Researcher: The target is a bacterial acyl-CoA thioesterase of the YbgC/FadM family. Its site combines a strand, a neighbouring helix and nearby loops.

The target sequence is: MNEHVHKVQIYYEDTDLSGVVYHANYLRYFERAREHVIGAERLVKLLEEGVAFVVYKASLTYKEGARLGDIIEVRSTWVRESDYRVVFKQNVWKEGKLLVEGEVQMVTVDPNNKLTPLPHW

The starting 71-residue minibinder is: MITVFYDALEKTITFKFDGKEIKVSFKNESSFLKFMEFFDEFIKEYGYKNPSAEFFFKEYEKWAKKNLGFN

Backbone model:
Amino acid sequence: MNEHVHKVQIYYEDTDLSGVVYHANYLRYFERAREHVIGAERLVKLLEEGVAFVVYKASLTYKEGARLGDIIEVRSTWVRESDYRVVFKQNVWKEGKLLVEGEVQMVTVDPNNKLTPLPHW
Amino acid sequence: MITVFYDALEKTITFKFDGKEIKVSFKNESSFLKFMEFFDEFIKEYGYKNPSAEFFFKEYEKWAKKNLGFN
């Protein structure tokens, strides 16, 4: 099972006044990691064809917050569960410590929000 | 430690923390991200007061009306 690693530098804008990363930003880091896995050029082509990835279900467990100045890793694996659904397991690590666990289930839809078979990547 | 579950079909977000569970339903197809932004602002403003689930729902409705275009 292949694991993709996406490194993220934590900037001032990612954090509250105490220097702790906002919970919402982990969704952005997970999404960017998934876009690296799928490929930006492929995503652009798919969007031109009217095919969009959308989140069907997600779960996140926030164990500890990253802080201003940290470099964290979003580590992702994925499984095509069927012709229509892919499941990403995405974890946030800092220097060997697990900060956030996540699972994101994705589907693809057409312009009418109707399910399409998953594209290949 | 907080665990959050999002379900696009049920249109629900479920929070689990400190042995408690809070479930929020939303009317519009609001993005999961926008809701988590609300959660961050709510925790910042009220988290130290250990607010009730009812208070959370009331604040969410106010926020949704203001930020998601409800009238």
């Amino acid at each position: 099972m292949n694991e993709h690693v996406h490194k993220v530098q934590i900037y001032y804008e990612d954090t509250d006044l105490s220097g702790v990363v906002y919970h919402a930003n982990y969704l952005r880091y997970f999404e960017r990691a998934r876009e690296h896995v799928i490929g930006a050029e492929r995503l652009v082509k798919l969007l031109e064809e009217g095919v969009a990835f959308v989140v069907y279900k997600a779960s996140l467990t926030y164990k500890e917050g990253a802080r201003l100045g940290d470099i964290i890793e979003v580590r992702s694996t994925w499984v095509r569960e069927s012709d229509y659904r892919v499941v990403f397991k995405q974890n946030v690590w800092k220097e060997g410590k697990l900060l956030v666990e996540g699972e994101v289930q994705m589907v693809t839809v057409d312009p009418n929000n109707k399910l399409t078979p998953l594209p290949h990547w | 430690m907080i665990t959050v579950f999002y379900d696009a079909l049920e249109k629900t977000i479920t929070f689990k923390f400190d042995g408690k569970e809070i479930k929020v339903s939303f009317k519009n197809e609001s993005s999961f991200l926008k809701f988590m932004e609300f959660f961050d602002e709510f925790i910042k403003e009220y988290g130290y007061k250990n607010p009730s689930a009812e208070f959370f729902f009331k604040e969410y409705e106010k926020w949704a009306k203001k930020n998601l275009g409800f009238n």

Modeller: The binder's first strand pairs with the target backbone between Tyr56 and Tyr62, while its first helix meets target Tyr22, His23, Ala24, Leu27 and Arg28. All structures and binding changes here are computed, and none is confirmed by measurement.

Researcher: Binder Asp40 touches target Tyr22 and hydrogen-bonds to the His23 side chain and the His23 and Ala24 backbone. What does p.Asp40Glu do to binding?

Modeller: It greatly weakens predicted binding. Glutamate loses the Ala24 bond, and binder Leu33 loses target Ala24 and Leu27. The charge is unchanged, so the extra length probably spoils the fit.

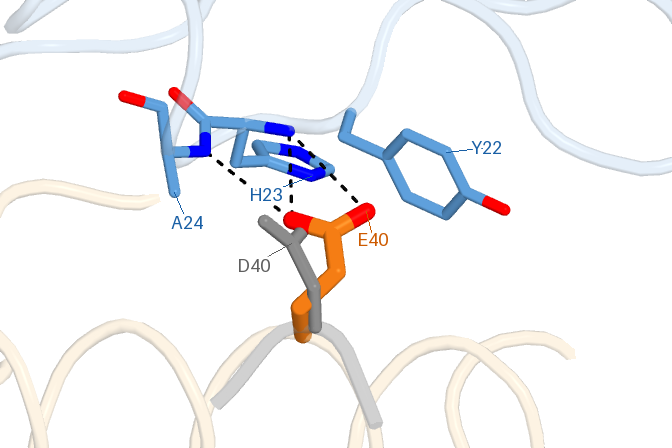
Mutation p.Asp40Glu, with the old side chain gray, the new one orange, and target Tyr22, His23 and Ala24 blue. Dashes in these pictures mark polar contacts in a single prediction; the description keeps to bonds found in a majority of the models.

Researcher: Binder Ile2 and Val4 make backbone bonds to target Tyr62 and Leu60, and Asp7 forms a salt bridge with target Lys57. If the baseline acquires p.Ile2Met, p.Val4Asn and p.Asp7Val, which way does binding move?

Modeller: Sharply downward in the prediction, with no reliable bound arrangement. Valine cannot form the salt bridge, and asparagine may destabilise the strand, but their effects aren't separable.

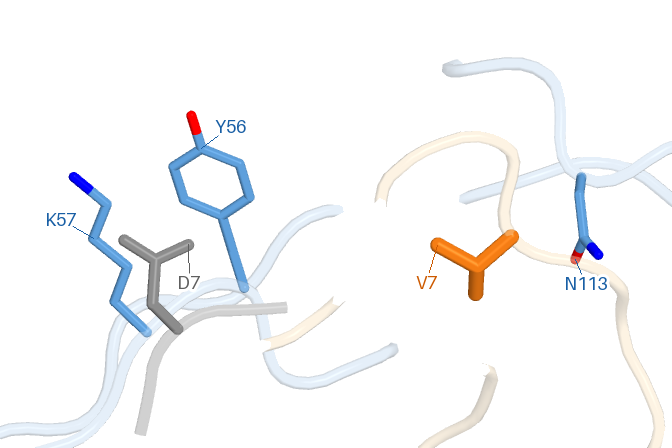
Mutation p.Asp7Val near target Tyr56, Lys57 and Asn113, with the variant laid onto the baseline's pose.

Researcher: Binder Ile2 and Ala8 pair with target Tyr62 and Tyr56, while Met36 rests against target Ala24, Leu27 and Tyr62. Assume p.Ile2Tyr, p.Ala8Val and p.Met36Val. Is binding predicted to drop?

Modeller: Yes, steeply, and the binder's placement becomes uncertain. One possibility is that valine cannot fill the space methionine reaches.

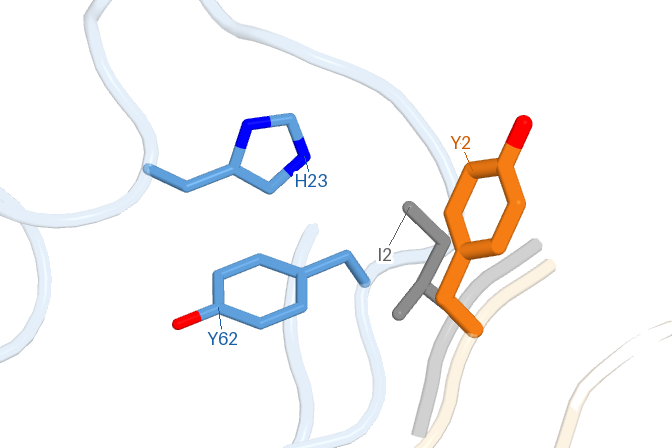
Mutation p.Ile2Tyr beside target His23 and Tyr62.

Researcher: Binder Ile2 pairs with target Tyr62, Leu9 grazes target Tyr56, and Phe32 contacts target Leu27, Ala58 and Leu60. Can you explain how p.Ile2Trp, p.Leu9Met and p.Phe32Glu affect recognition?

Modeller: Predicted recognition suffers badly, leaving no trustworthy pose. Putting a charge on that hydrophobic patch is a plausible cause, though the bulky tryptophan could contribute.

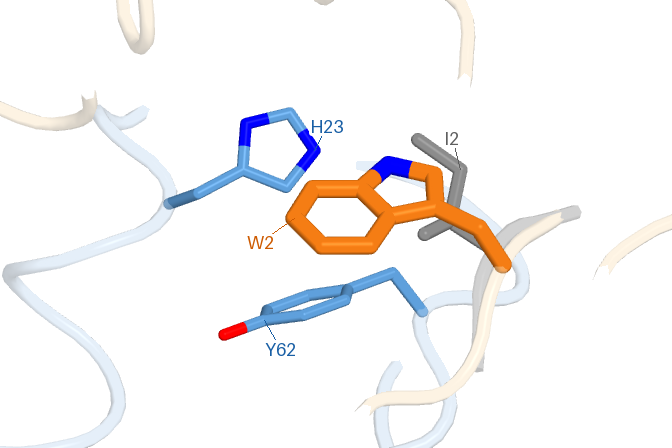
Mutation p.Ile2Trp beside target His23 and Tyr62.

Researcher: Binder Phe5 touches target Ser59, Asp7 pairs with target Lys57, and Phe32 covers that patch. How would p.Phe5Ala, p.Asp7Val and p.Phe32Tyr change engagement?

Modeller: Modelled engagement is much weaker. All three keep their neighbours, but the salt bridge disappears. Alanine's smaller surface and burial of tyrosine's hydroxyl may also be costly.

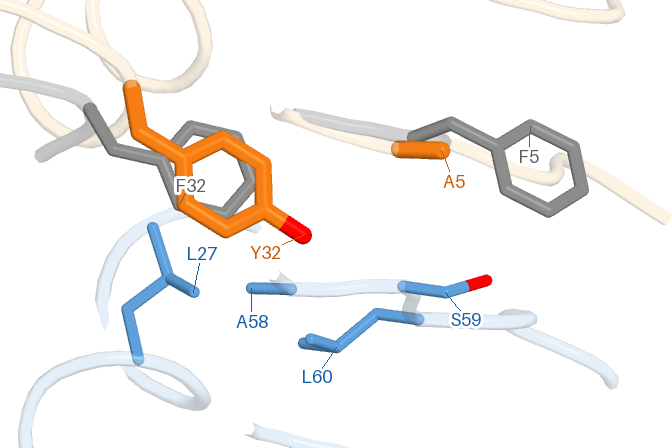
Mutations p.Phe32Tyr and p.Phe5Ala with target Leu27, Ala58, Ser59 and Leu60.

Researcher: Binder Leu9, in a loop, only brushes target Tyr56. Should I worry about p.Leu9Glu?

Modeller: No, it is predicted to enhance binding, and this variant becomes the baseline. Glu9 lies against Tyr56 and hydrogen-bonds to it, which probably secures the end of the paired strand.

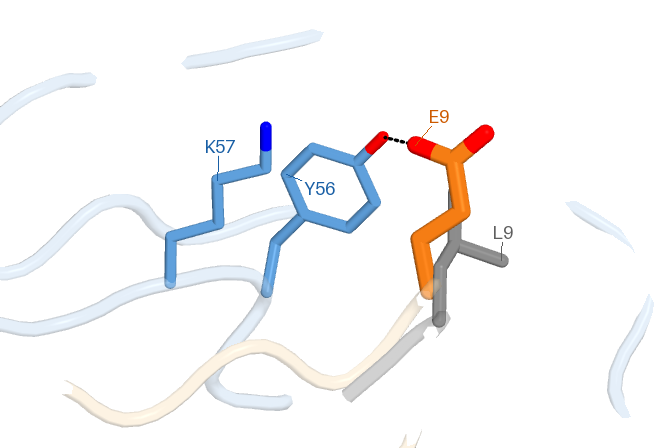
Mutation p.Leu9Glu near target Tyr56 and Lys57.

Researcher: Binder Glu9 bonds to target Tyr56, Glu37 forms a salt bridge with target Arg28, and Asp40 bonds to target His23 and Ala24. What do p.Glu9Phe, p.Glu37Ile and p.Asp40Tyr do to binding?

Modeller: They severely weaken predicted binding, and no dependable complex emerges. Removing three carboxylates likely strips polar anchors from both parts of the site.

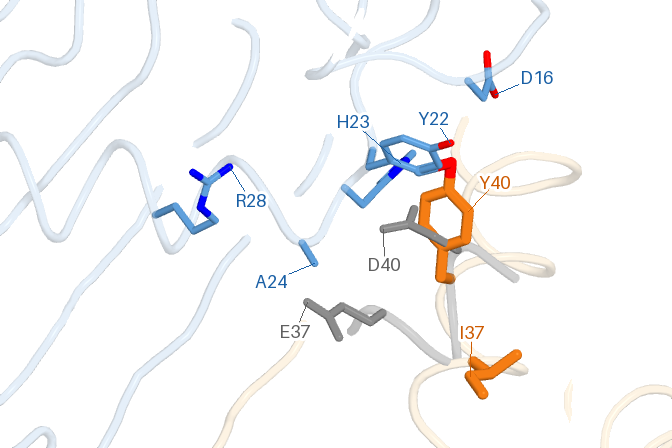
Mutations p.Asp40Tyr and p.Glu37Ile with target Tyr22, His23, Ala24 and Arg28.

Researcher: Binder Phe5 meets target Ser59, while Glu9 and Asp40 make those same bonds. With p.Phe5Asp, p.Glu9His and p.Asp40Glu, where would binding move?

Modeller: Downward, by prediction. Asp5 gains a hydrogen bond to target Ser59, but His9 merely touches target Tyr56, and Glu40 again misses target Ala24. Binder Thr3 and Phe39 also lose target Thr61 and His23, respectively. The losses apparently outweigh the gain.

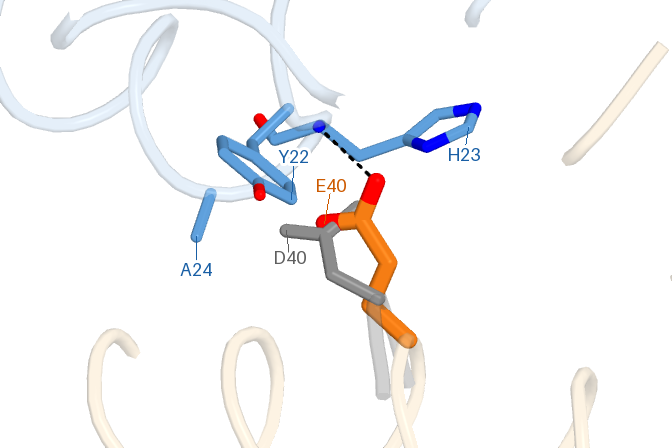
Mutation p.Asp40Glu beside target Tyr22, His23 and Ala24.

Researcher: Binder Asp7 and Glu9 hold target Lys57 and Tyr56, and Leu33 sits against target Ala24, Leu27 and Arg28. Given p.Asp7Val, p.Glu9Asp and p.Leu33Asp, is binding predicted to fall?

Modeller: Yes, a long way, with the pose too uncertain to read contacts. The missing salt bridge, a shorter reach at position 9 and an acid beside target Leu27 could each matter.

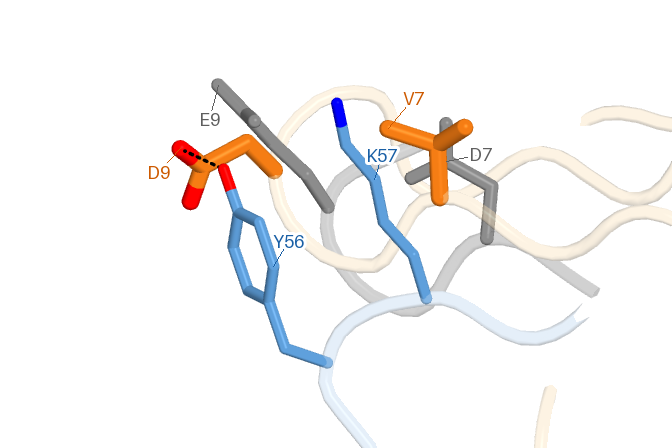
Mutations p.Asp7Val and p.Glu9Asp near target Tyr56 and Lys57.

Researcher: Binder Lys44, on the first helix, has no lasting target contact. Could you help me understand the effect of p.Lys44Glu on recognition?

Modeller: Predicted recognition is essentially the same, so the baseline stays. Glu44 touches and hydrogen-bonds to target Tyr22, but that bond may only replace one with water.

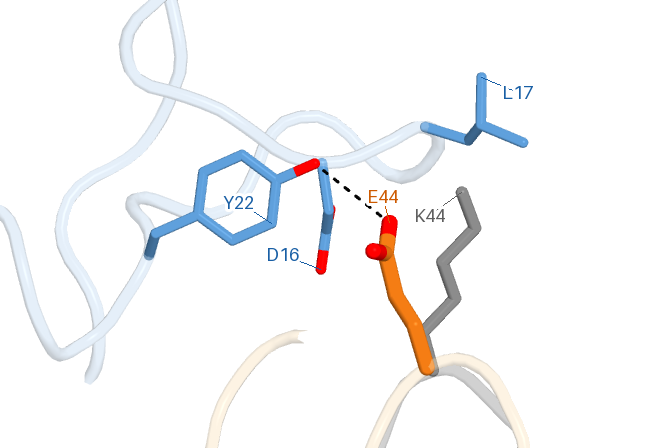
Mutation p.Lys44Glu near target Asp16, Leu17 and Tyr22.

Researcher: Binder Thr3 hydrogen-bonds to target Thr61, and Ala8 and Glu9 to target Tyr56. How would p.Thr3Leu, p.Ala8Pro and p.Glu9Phe alter engagement?

Modeller: Computed engagement weakens greatly, without a credible pose. Proline has no backbone amide hydrogen and may disrupt strand pairing, while the other new side chains cannot hydrogen-bond.

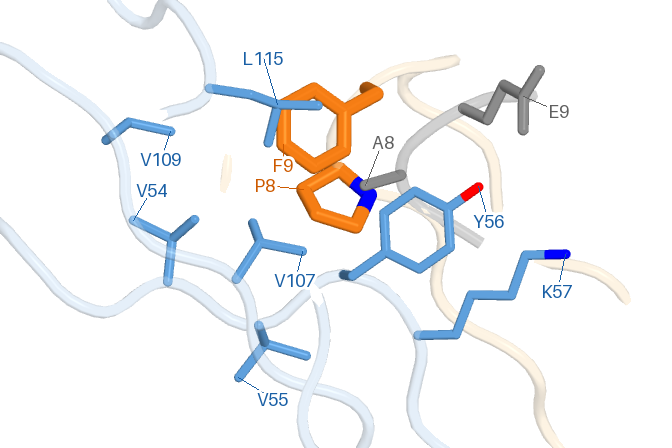
Mutations p.Ala8Pro and p.Glu9Phe among target residues including Val55, Tyr56 and Lys57.

Researcher: Binder Ile2 lies against target Tyr62, Glu29 bonds to the backbone of target Val55, and Glu45 has no stable target partner. Should I worry about p.Ile2Leu, p.Glu29Pro and p.Glu45Lys?

Modeller: No, they leave predicted binding about level, and aren't kept. Leu2 adds contact with target His23, Pro29 loses target Val55, and Lys45 stays unengaged. Gain and loss may cancel, or both may be minor.

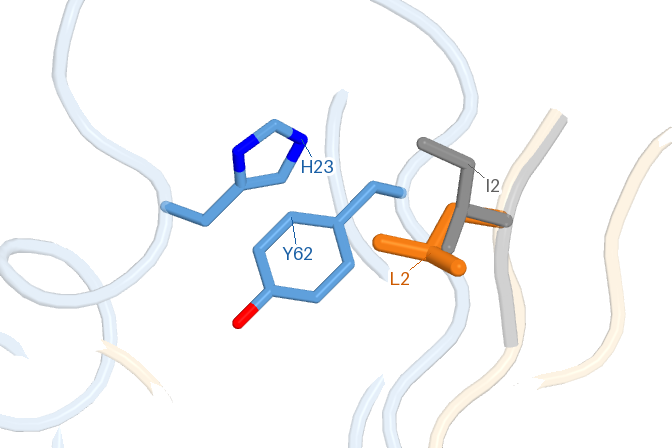
Mutation p.Ile2Leu beside target His23 and Tyr62.

Researcher: Binder Tyr6 touches target Val55 and Lys57 and pairs with target Ala58. Binder Phe5 and Glu9 meet target Ser59 and Tyr56. What do p.Phe5Leu, p.Tyr6Lys and p.Glu9Phe do?

Modeller: They weaken predicted binding considerably. Leu5 still touches Ser59, but Lys6 keeps only its backbone bond, and Phe9 touches Tyr56 without a hydrogen bond. Backbone pairing seems to need side-chain support.

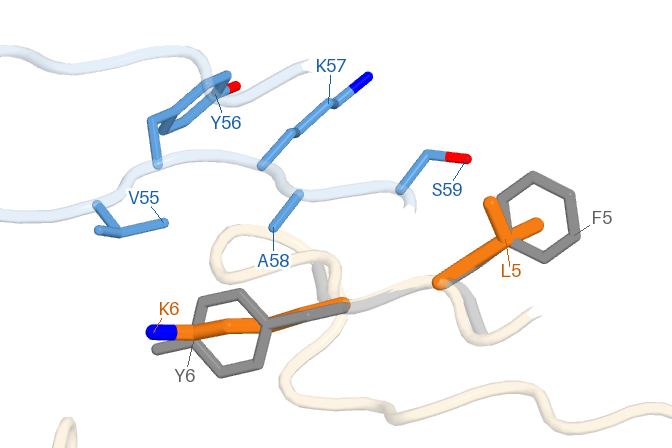
Mutations p.Tyr6Lys and p.Phe5Leu along target Val55 through Ser59.

Researcher: Binder Ile2 contacts target Tyr62 and Phe39 contacts target His23, while Phe35, on the same helix as Phe39, has no regular target contact. If the baseline gains p.Ile2Leu, p.Phe35Ile and p.Phe39Tyr, which way does binding go?

Modeller: Upward, by prediction, making this variant the baseline. Leu2 joins Tyr39 against target His23, binder Tyr6 gains target Tyr56, and Ile35 stays off the interface. Closer packing around His23 may help, but Leu2 also appears in a neutral variant, so no single mutation earns the credit.

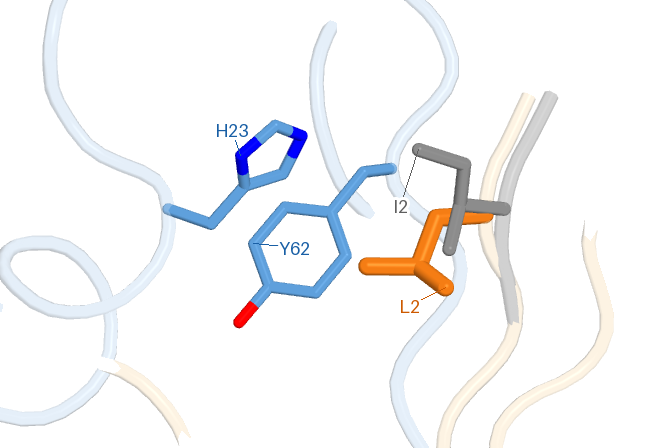
Mutation p.Ile2Leu with target His23 and Tyr62.

Researcher: Binder Leu33 contacts target Ala24, Leu27 and Arg28. Assume p.Leu33Arg. Is binding predicted to drop?

Modeller: No, it's predicted to stay roughly level, and the baseline is unchanged. Arg33 touches only target Arg28, bringing like charges together, and binder Glu37 loses its salt bridge. The contacts don't explain this tolerance.

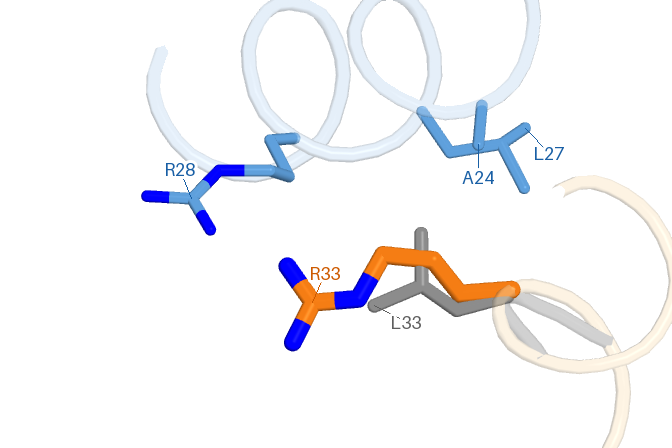
Mutation p.Leu33Arg near target Ala24, Leu27 and Arg28.

Researcher: Binder Phe5 touches target Ser59, while Phe38 and Phe55, on the binder's first and second helices, make no consistent target contact. How would p.Phe5Glu, p.Phe38Asn and p.Phe55Glu change engagement?

Modeller: Predicted engagement weakens. Glu5 still touches Ser59, and the other two remain unengaged. Binder Val4, Phe32 and Glu37 gain contacts, but Leu2 loses target His23, and Tyr6 loses target Tyr56 and Lys57. Replacing aromatic residues with polar ones may disturb the binder's own fold.

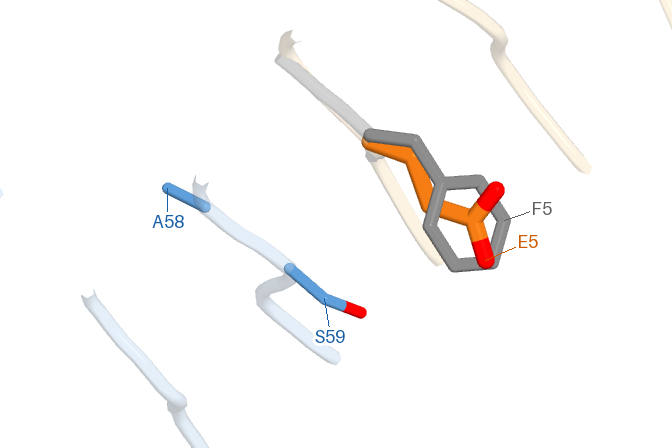
Mutation p.Phe5Glu beside target Ala58 and Ser59.

Researcher: Which design is best overall?

Modeller: The one carrying p.Ile2Leu, p.Leu9Glu, p.Phe35Ile and p.Phe39Tyr. It is predicted to bind far better than the start, with a confidently modelled interface.

Its sequence is: MLTVFYDAEEKTITFKFDGKEIKVSFKNESSFLKIMEFYDEFIKEYGYKNPSAEFFFKEYEKWAKKNLGFN

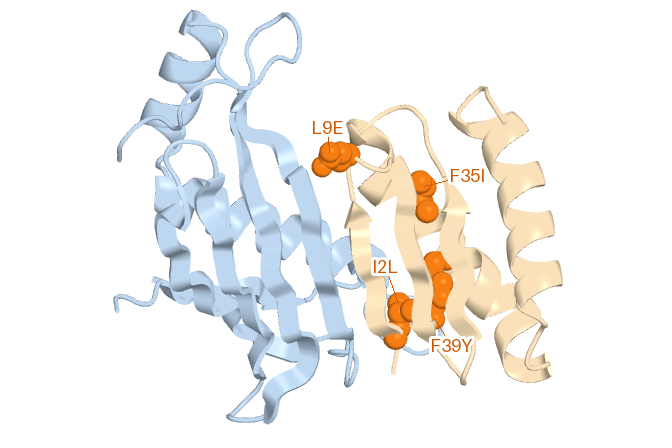
The final complex, with the target pale blue, the binder pale orange and the changed side chains as orange spheres.

Researcher: What does this target want from a binder?

Modeller: The predictions favor a strand whose positions 2, 4, 6 and 8 pair with target Tyr62, Leu60, Ala58 and Tyr56. The clearest side-chain preferences are glutamate at 9, reaching target Tyr56, and the shorter aspartate at 40, bonding to target His23 and Ala24.

Combined mutations suggest, less firmly, an aromatic residue at binder position 6, an acid at 7 facing target Lys57, and hydrophobic Phe32 and Met36 over target Leu27. Binder Leu2, Ile35 and Tyr39 are favored as a set, and position 33 tolerates arginine. The predictions argue against lengthening Asp40 and, more tentatively, against proline at 8, charge at 32, or polar replacements for the binder's helical phenylalanines.